A minibinder for the archaeal protein GQ558_00405

The surface the binder covers on UPF0235 protein GQ558_00405, from a Thermoplasmata archaeon, is made of loops and neighbouring strands, with both nonpolar and charged side chains. The binder is a helical chain of 70 residues. Every structure here, and every gain, loss or tie, is computed rather than measured.

Target sequence: MEKTDWRAAVRAHAEDSVCIDIYVEPGASSQRIGPYDPWRQRVKVSVGSPAHDGKANREVLRAISGLLDVPVANIRILRGATTRRKTLRVDGIGLEAVIEALTETLDGEGDVPA

Starting binder: SLSPNEKYVALSGRQLESFLAFARRMRARDGRAAGEHIHFGELPDEELRDSVSDADFARYITRFVRLLAQ

Co-folded model of the target and the binder:
């Protein structure tokens, strides 16, 4: 797996549960999932909300919920609640479906393992 | 011209090790200039990556690539 492969930021947590490593950019001019950040080895998630009062976190969860078409209640922050570097757990979805959704959004940025 | 991420991705394994060492030195220097009191030059890789802003990463990788060309 090469360091440019965004799939390295995504892994199965359990049969119907996936972990995604992200880097949050609060206070951005627009909401965006992507691009992959090879320095931090995380998918960038830009949100308009400021970093205080949990607002950026809530907007991040809503953005991921919309991308993956899962209820926001299925998404939790496993690590990094107070930092920009976060690991999310998403229940009710399999790894293949998450990869499909991210492929459309990240526009082929990383190599897909054969 | 290459973006900062493209410059980073283009580094060989040996150049990557050199860049990580360079980035540590730059981060430590910037921290001392800002009056920070913590172990700047000995951060684990994960903490280093977390501590470097996008702007500083761009500055570090751009300077590093220029030094490689000399």
């Amino acid at each position: 797996m090469e360091k440019t492969d965004w799939r390295a930021a995504v892994r199965a947590h359990a049969e119907d549960s996936v972990c995604i490593d992200i880097y949050v950019e609060p206070g951005a001019s627009s909401q965006r999932i992507g691009p992959y950040d090879p320095w931090r080895q995380r998918v960038k998630v830009s949100v308009g909300s400021p970093a205080h009062d949990g607002k950026a976190n809530r907007e991040v969860l809503r953005a991921i919920s919309g991308l993956l078409d899962v209820p926001v209640a299925n998404i939790r922050i496993l690590r990094g609640a107070t930092t920009r570097r976060k690991t999310l757990r998403v229940d009710g979805i399999g790894l293949e479906a998450v990869i499909e959704a991210l492929t459309e959004t990240l526009d082929g940025e990383g190599d897909v393992p054969a | 011209s290459l973006s900062p991420n493209e410059k980073y991705v283009a580094l060989s394994g040996r150049q990557l090790e050199s860049f990580l060492a360079f980035a540590r030195r730059m981060r430590a220097r910037d921290g001392r200039a800002a009056g920070e009191h913590i172990h700047f030059g000995e951060l684990p890789d994960e903490e280093l990556r977390d501590s470097v802003s996008d702007a500083d990463f761009a500055r570090y990788i751009t300077r590093f690539v220029r030094l490689l060309a000399q």

Residues belong to the binder unless marked as the target's. Each variant is built on and compared with the template, the best design so far.

Problem: Is binding enhanced by changing leucine 20 to asparagine and arginine 49 to glutamate?

Solution: No, predicted binding is greatly diminished. Leu20 in helix 2 and Arg49 in helix 3 both lie against target Trp39, and Arg49 hydrogen-bonds to its backbone. The variant has no reliable placement, perhaps because two contacts with that loop change at once.

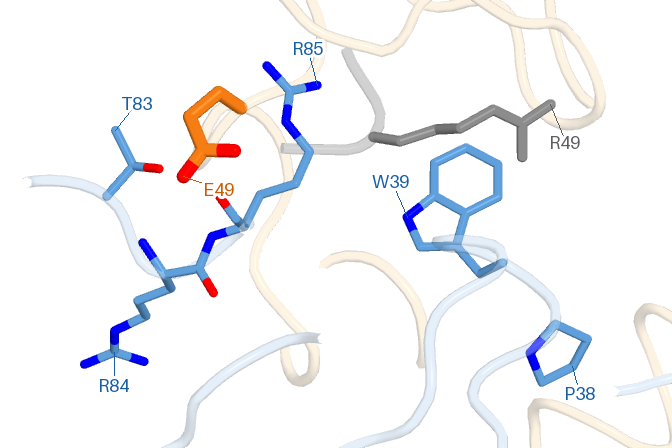
Arginine 49 to glutamate, overlaid on the earlier pose near target Trp39 and Arg85, with the old side chain gray, the new one orange and target residues blue. In every panel, a dashed line is a polar contact in that particular model; the text follows the consensus of the predictions, so the two can differ.

Problem: Does changing alanine 23 to leucine and aspartate 54 to serine undermine what the template does well?

Solution: Yes, the prediction is that it does, and the docking becomes uncertain. Ala23 in helix 2 only grazes target Trp39, while Asp54 in helix 4 pairs with target Arg40 despite lying near the like-charged target Asp37. Crowding by leucine or loss of the salt bridge could be responsible.

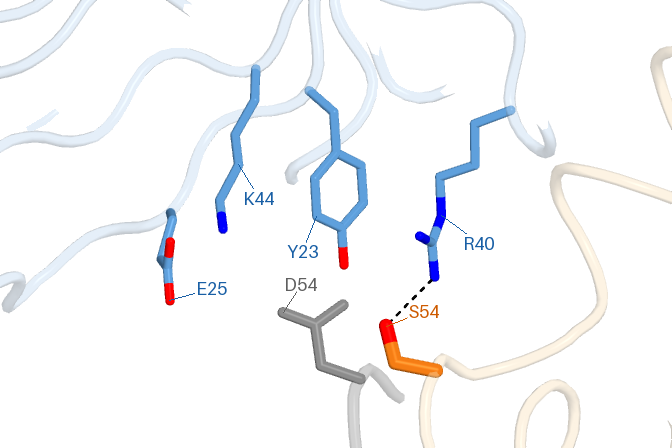
Aspartate 54 to serine, with target Tyr23, Glu25, Arg40 and Lys44.

Problem: Evaluate the effect of changing methionine 26 to phenylalanine and phenylalanine 40 to tyrosine.

Solution: The variant is predicted to underperform the template badly. Neither Met26 in helix 2 nor Phe40 in a loop keeps steady contact with the target, so contacts do not explain why the binder no longer settles into place.

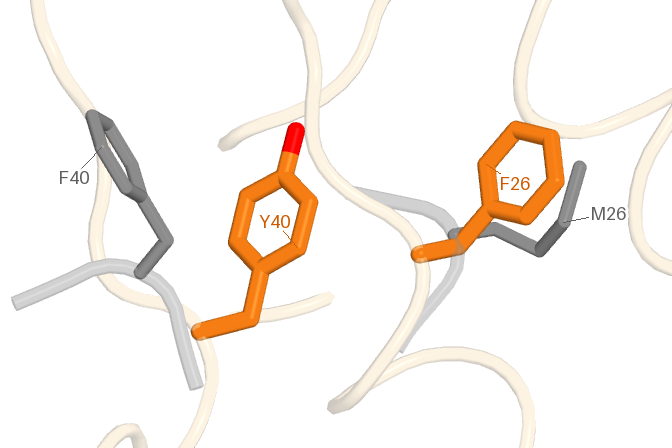
Methionine 26 to phenylalanine and phenylalanine 40 to tyrosine, overlaid on the earlier pose, with no target residue in range.

Problem: Would a variant changing valine 9 to asparagine and phenylalanine 57 to asparagine outcompete the template?

Solution: No, it is expected to lose heavily. Val9 in helix 1 rests on target Thr4 and Pro38, and Phe57 in helix 4 on target Trp39. Making both nonpolar contacts polar may be why no convincing complex emerges.

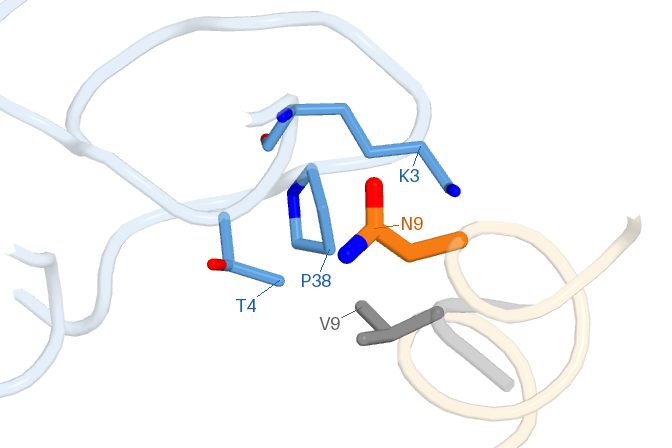
Valine 9 to asparagine, overlaid on the earlier pose beside target Lys3, Thr4 and Pro38.

Problem: Does changing leucine 16 to arginine and arginine 49 to glutamate enhance affinity?

Solution: Yes, predicted affinity is enhanced. Leu16 in helix 2 has no lasting target contact, but arginine reaches target Thr4 and forms a salt bridge with target Glu2. Glu49 gives up the hydrogen bond to the backbone of target Trp39, yet lies against target Trp39 and Arg40, bonds to the latter through its own backbone, and pairs with target Arg85. Leu11 loses a backbone hydrogen bond to target Lys3. Both new charges meet opposite ones, so either may help. This variant becomes the template.

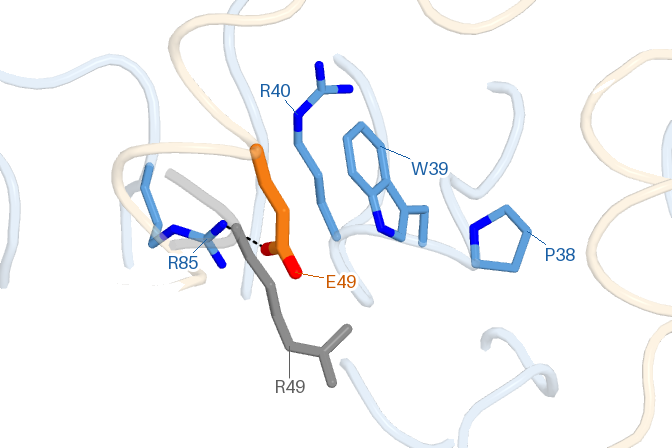
Arginine 49 to glutamate, with target Trp39, Arg40 and Arg85.

Problem: Is binding enhanced by changing aspartate 50 to valine?

Solution: No, computed binding falls sharply. Asp50 in helix 3 forms a salt bridge with target Arg85, and with valine the binder finds no dependable position. This basic patch seems to need an acidic partner.

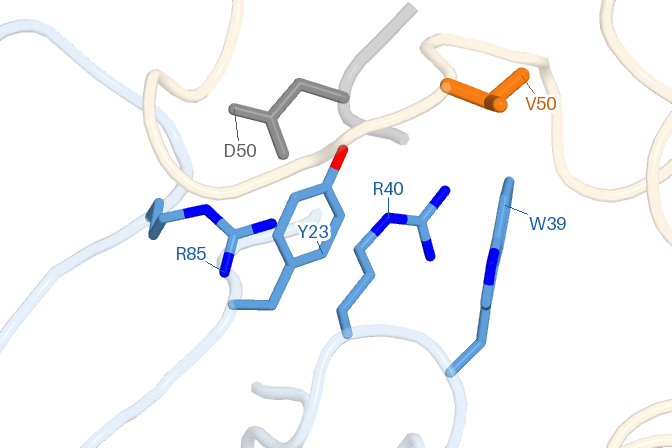
Aspartate 50 to valine, overlaid on the earlier pose near target Trp39, Arg40 and Arg85.

Problem: Does changing valine 9 to asparagine, by itself, undermine the template?

Solution: Yes, it weakens predicted binding. Asparagine still touches target Thr4 and Pro38, but an amide is probably a poorer match than valine for a proline ring, and it gains no hydrogen bond to the target in return.

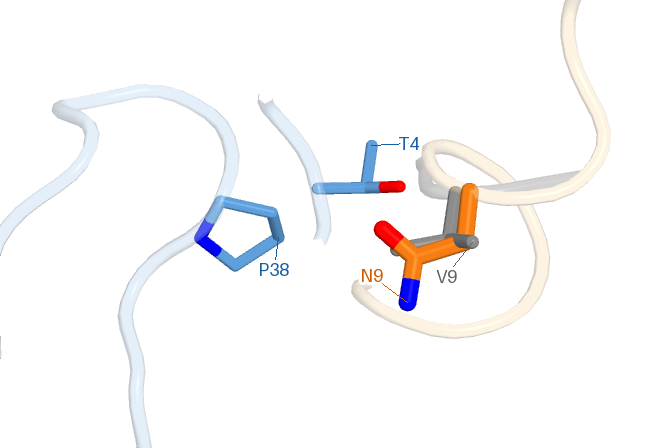
Valine 9 to asparagine, with target Thr4 and Pro38.

Problem: Evaluate the effect of changing leucine 20 to asparagine alone.

Solution: The variant is predicted to outperform the template. Where leucine simply leans on target Trp39, asparagine hydrogen-bonds to it, which may help fix the ring's orientation. Leu48 now touches that tryptophan too, and Glu46 takes over from Glu49 in pairing with target Arg85. Asn20 and Glu49 fared badly together in the first variant, which lacked Arg16, so context evidently matters. This becomes the template.

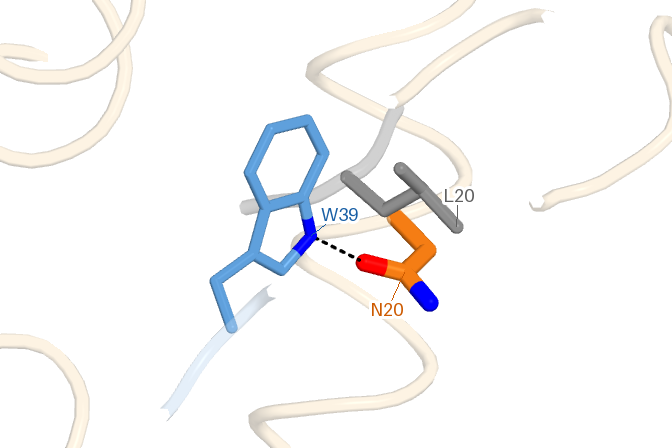
Leucine 20 to asparagine, with target Trp39.

Problem: Would a variant changing tyrosine 8 to valine and asparagine 20 to leucine outcompete the template?

Solution: No, it is expected to lose by a wide margin, with no well-defined docking. Tyr8 in helix 1 covers target Pro38 and Trp39, and valine is probably too short to do so. The hydrogen bond from Asn20 goes too, though earlier templates docked without it.

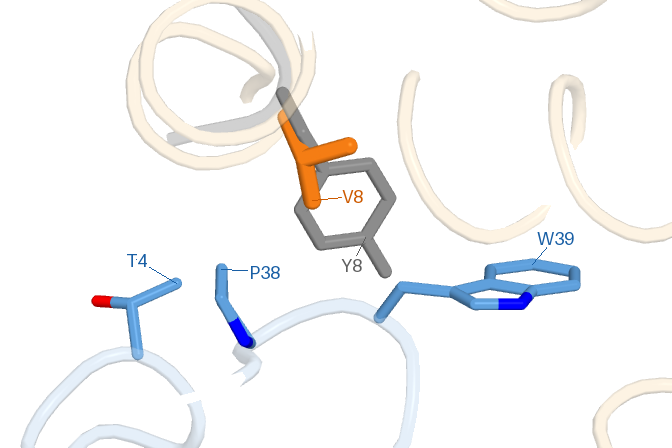
Tyrosine 8 to valine, with target Thr4, Pro38 and Trp39.

Problem: Does changing phenylalanine 57 to tyrosine enhance affinity?

Solution: No, modelled affinity is diminished. Either ring meets target Trp39, and Asn5 even gains a hydrogen bond to the backbone of target Tyr36. The contacts leave the loss unexplained, though the added hydroxyl may be awkward in a nonpolar spot.

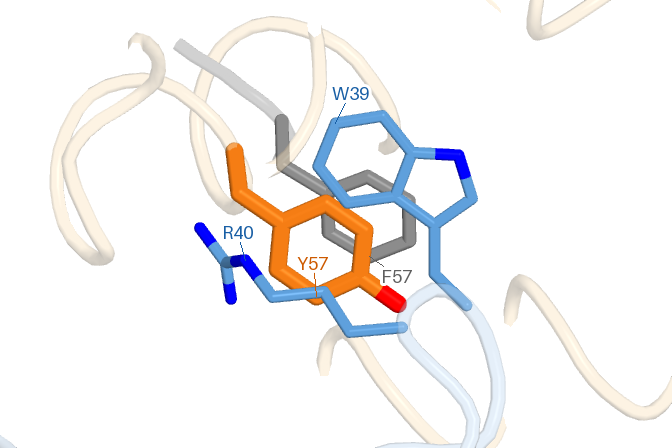
Phenylalanine 57 to tyrosine, with target Trp39 and Arg40.

Problem: Is binding enhanced by changing phenylalanine 22 to tryptophan?

Solution: No, predicted binding is essentially unaltered. Neither ring at this helix 2 position engages the target steadily, so the extra bulk seems to have nothing to act on. The template keeps Phe22.

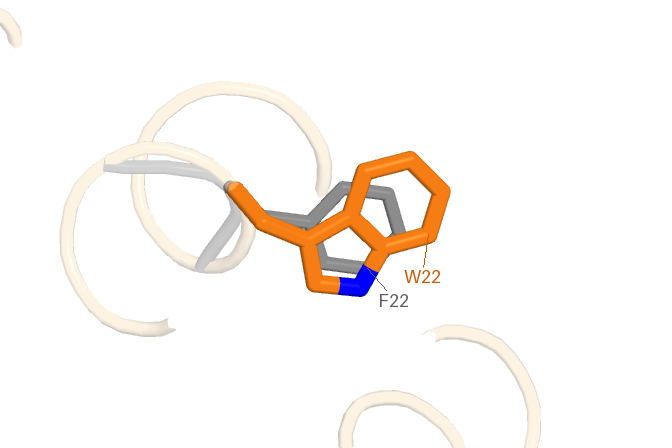
Phenylalanine 22 to tryptophan, with no target residue in range.

Problem: Does changing tyrosine 8 to methionine undermine the template?

Solution: Yes, in the model it does. Methionine still reaches target Pro38 and Trp39, but two salt bridges disappear, Arg16 with target Glu2 and Glu46 with target Arg85. A flexible chain may seat the binder less firmly than a flat ring.

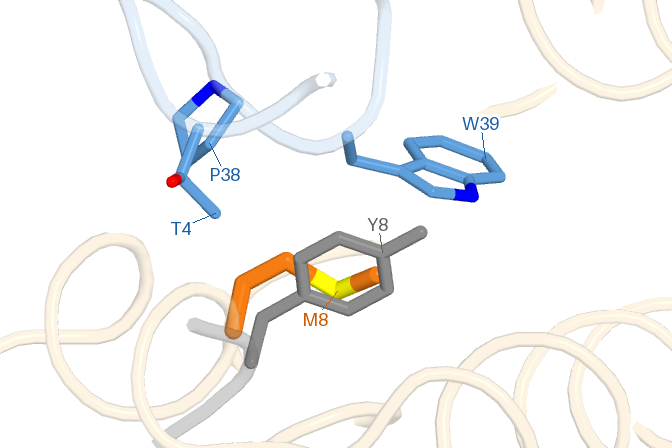
Tyrosine 8 to methionine, with target Thr4, Pro38 and Trp39.

Problem: Evaluate the effect of changing tyrosine 8 to methionine together with glutamate 49 to methionine.

Solution: The variant is predicted to match the template, which stays. Met8 keeps tyrosine's contacts, and Met49 keeps glutamate's with target Trp39 and Arg40, including the backbone hydrogen bond. Since Met8 alone is a setback, Met49 appears to compensate, suggesting that position 49 values packing surface over charge.

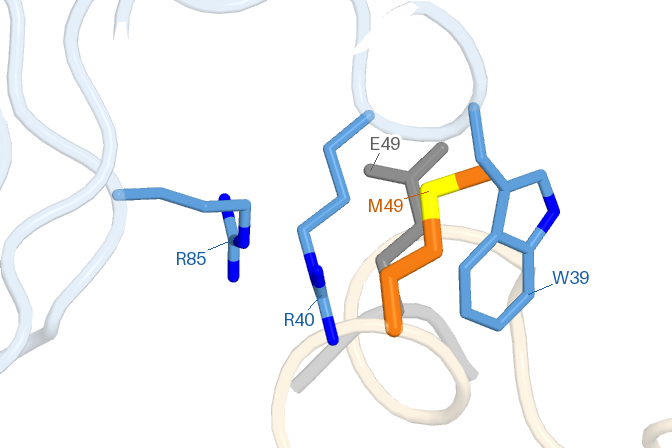
Glutamate 49 to methionine, with target Trp39, Arg40 and Arg85.

Problem: Would a variant changing asparagine 5 to methionine outcompete the template?

Solution: No, it is expected to lose. Asn5 in helix 1 touches target Pro38, and methionine extends to target Asp37 as well. The added contact does not explain the decline, although a nonpolar chain offers little to a carboxylate.

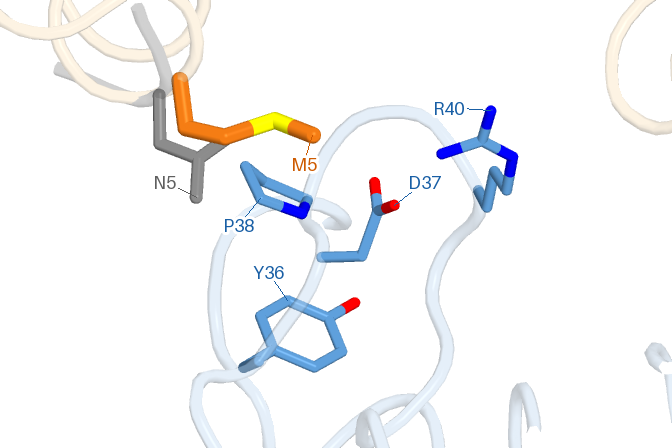
Asparagine 5 to methionine, with target Tyr36, Asp37 and Pro38.

Problem: Does changing glutamate 49 to tyrosine and aspartate 50 to glutamate enhance affinity?

Solution: Yes, computed affinity is enhanced. Tyr49 keeps the contacts with target Trp39 and Arg40 and adds a hydrogen bond to the backbone of that tryptophan. Asp50 reaches only target Arg85, whereas Glu50, one carbon longer, lies along target Thr83, Arg84 and Arg85. It forms salt bridges with both arginines and hydrogen bonds to their backbones, while its own backbone bonds to target Arg84. Glu46 stops packing against target Arg85 but gains a salt bridge with target Arg42. The two substitutions share the credit and enter the template.

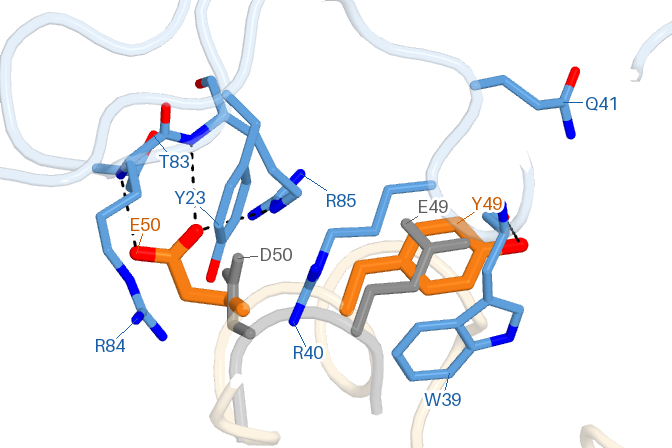
Glutamate 49 to tyrosine and aspartate 50 to glutamate, with target Trp39, Arg40, Thr83, Arg84 and Arg85.

Problem: Is binding enhanced by changing leucine 48 to asparagine?

Solution: No, predicted binding is much diminished. Leu48 in helix 3 presses on target Trp39, and asparagine loses that contact. Tyr49 also loses its hydrogen bonds to target Trp39 and Arg40, and Glu50 the one from its backbone to target Arg84. The leucine probably holds this stretch of helix in position.

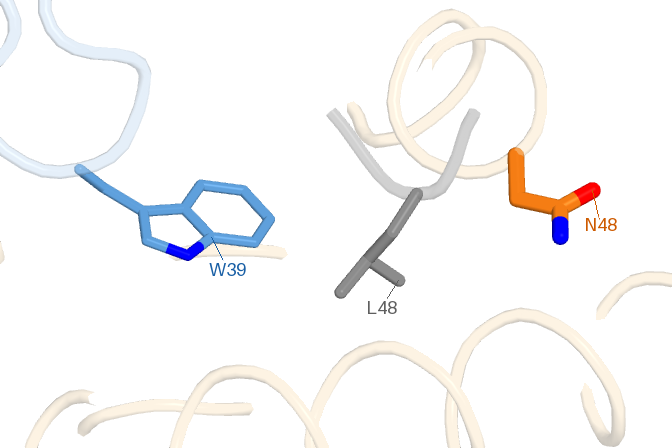
Leucine 48 to asparagine, with target Trp39.

Problem: Does changing asparagine 20 to histidine undermine the template?

Solution: Yes, severely, according to the prediction. Histidine keeps a hydrogen bond to target Trp39 and adds packing against it. However, Glu50 loses its backbone bond to target Arg84 and its packing against target Arg85, which Tyr49 now touches. The larger ring may shift the binder, so that a richer local contact spoils the fit elsewhere.

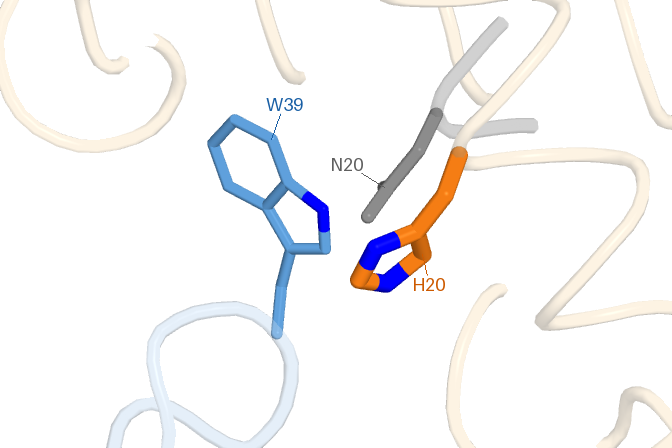
Asparagine 20 to histidine, with target Trp39.

Problem: Evaluate the effect of changing arginine 16 to serine.

Solution: The variant is predicted to fall far below the template, and its placement is uncertain. Serine has neither the charge to pair with target Glu2 nor, presumably, the length to rest on target Thr4. Earlier designs docked with leucine here, so lost bulk may matter as well as lost charge.

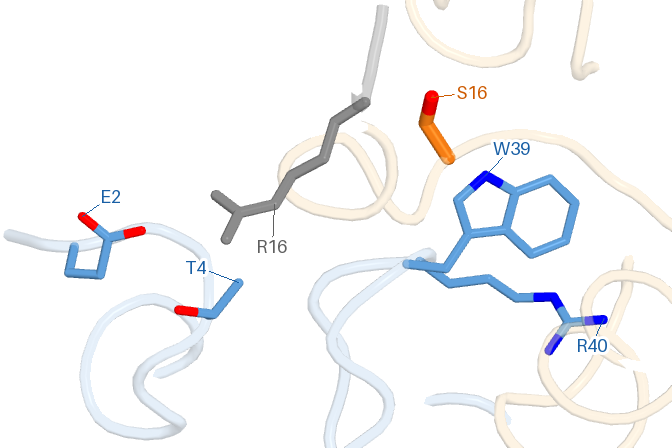
Arginine 16 to serine, overlaid on the earlier pose near target Glu2, Thr4, Trp39 and Arg40.

Problem: Would a variant changing arginine 16 to leucine and glutamate 50 to aspartate outcompete the template?

Solution: No, it is expected to lose, though it still docks. Leu16 gives up target Glu2 and Thr4, and Asp50 holds target Arg85 but drops target Thr83, Arg84 and the backbone hydrogen bonds. Both losses plausibly contribute, and their shares cannot be separated.

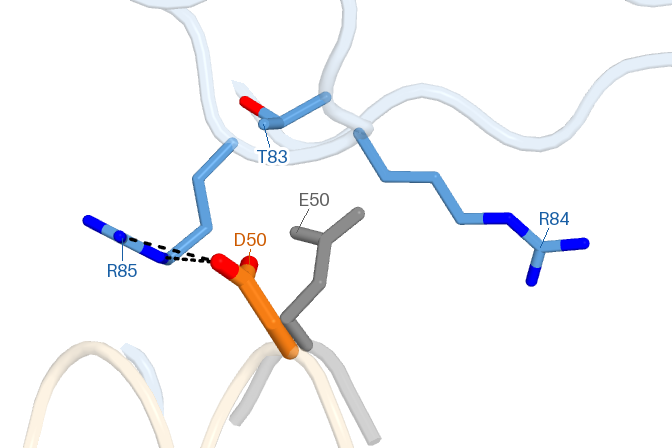
Glutamate 50 to aspartate, with target Thr83, Arg84 and Arg85.

The best design overall carries leucine 16 to arginine, leucine 20 to asparagine, arginine 49 to tyrosine and aspartate 50 to glutamate. It is predicted to bind far better than the starting design, with a confidently modelled interface.

Final binder: SLSPNEKYVALSGRQRESFNAFARRMRARDGRAAGEHIHFGELPDEELYESVSDADFARYITRFVRLLAQ

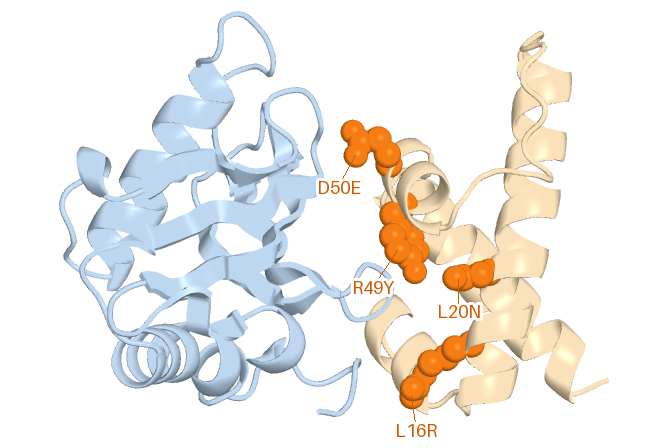
The final complex, with the target pale blue, the binder pale orange and side chains that differ from the start as orange spheres.

What does this target want? The predictions favor enclosing target Trp39 with aromatic and nonpolar side chains, supplied by Tyr8, Phe19, Leu48, Tyr49, Val52 and Phe57, along with a small hydrogen-bonding partner, Asn20. Beside it, target Pro38 is best met by Tyr8, the nonpolar Val9 and Asn5.

Around this centre they favor complementary charges with enough reach. Arg16 meets target Glu2, Glu50 spans target Arg84 and Arg85, Glu46 pairs with target Arg42 and Arg85, and Asp54 with target Arg40 and Lys44. They disfavor polar replacements at binder positions 9, 48 and 57, methionine at 5, giving up the ring at 8 without compensation, a short neutral residue at 16, histidine at 20 and removing the acid at 50.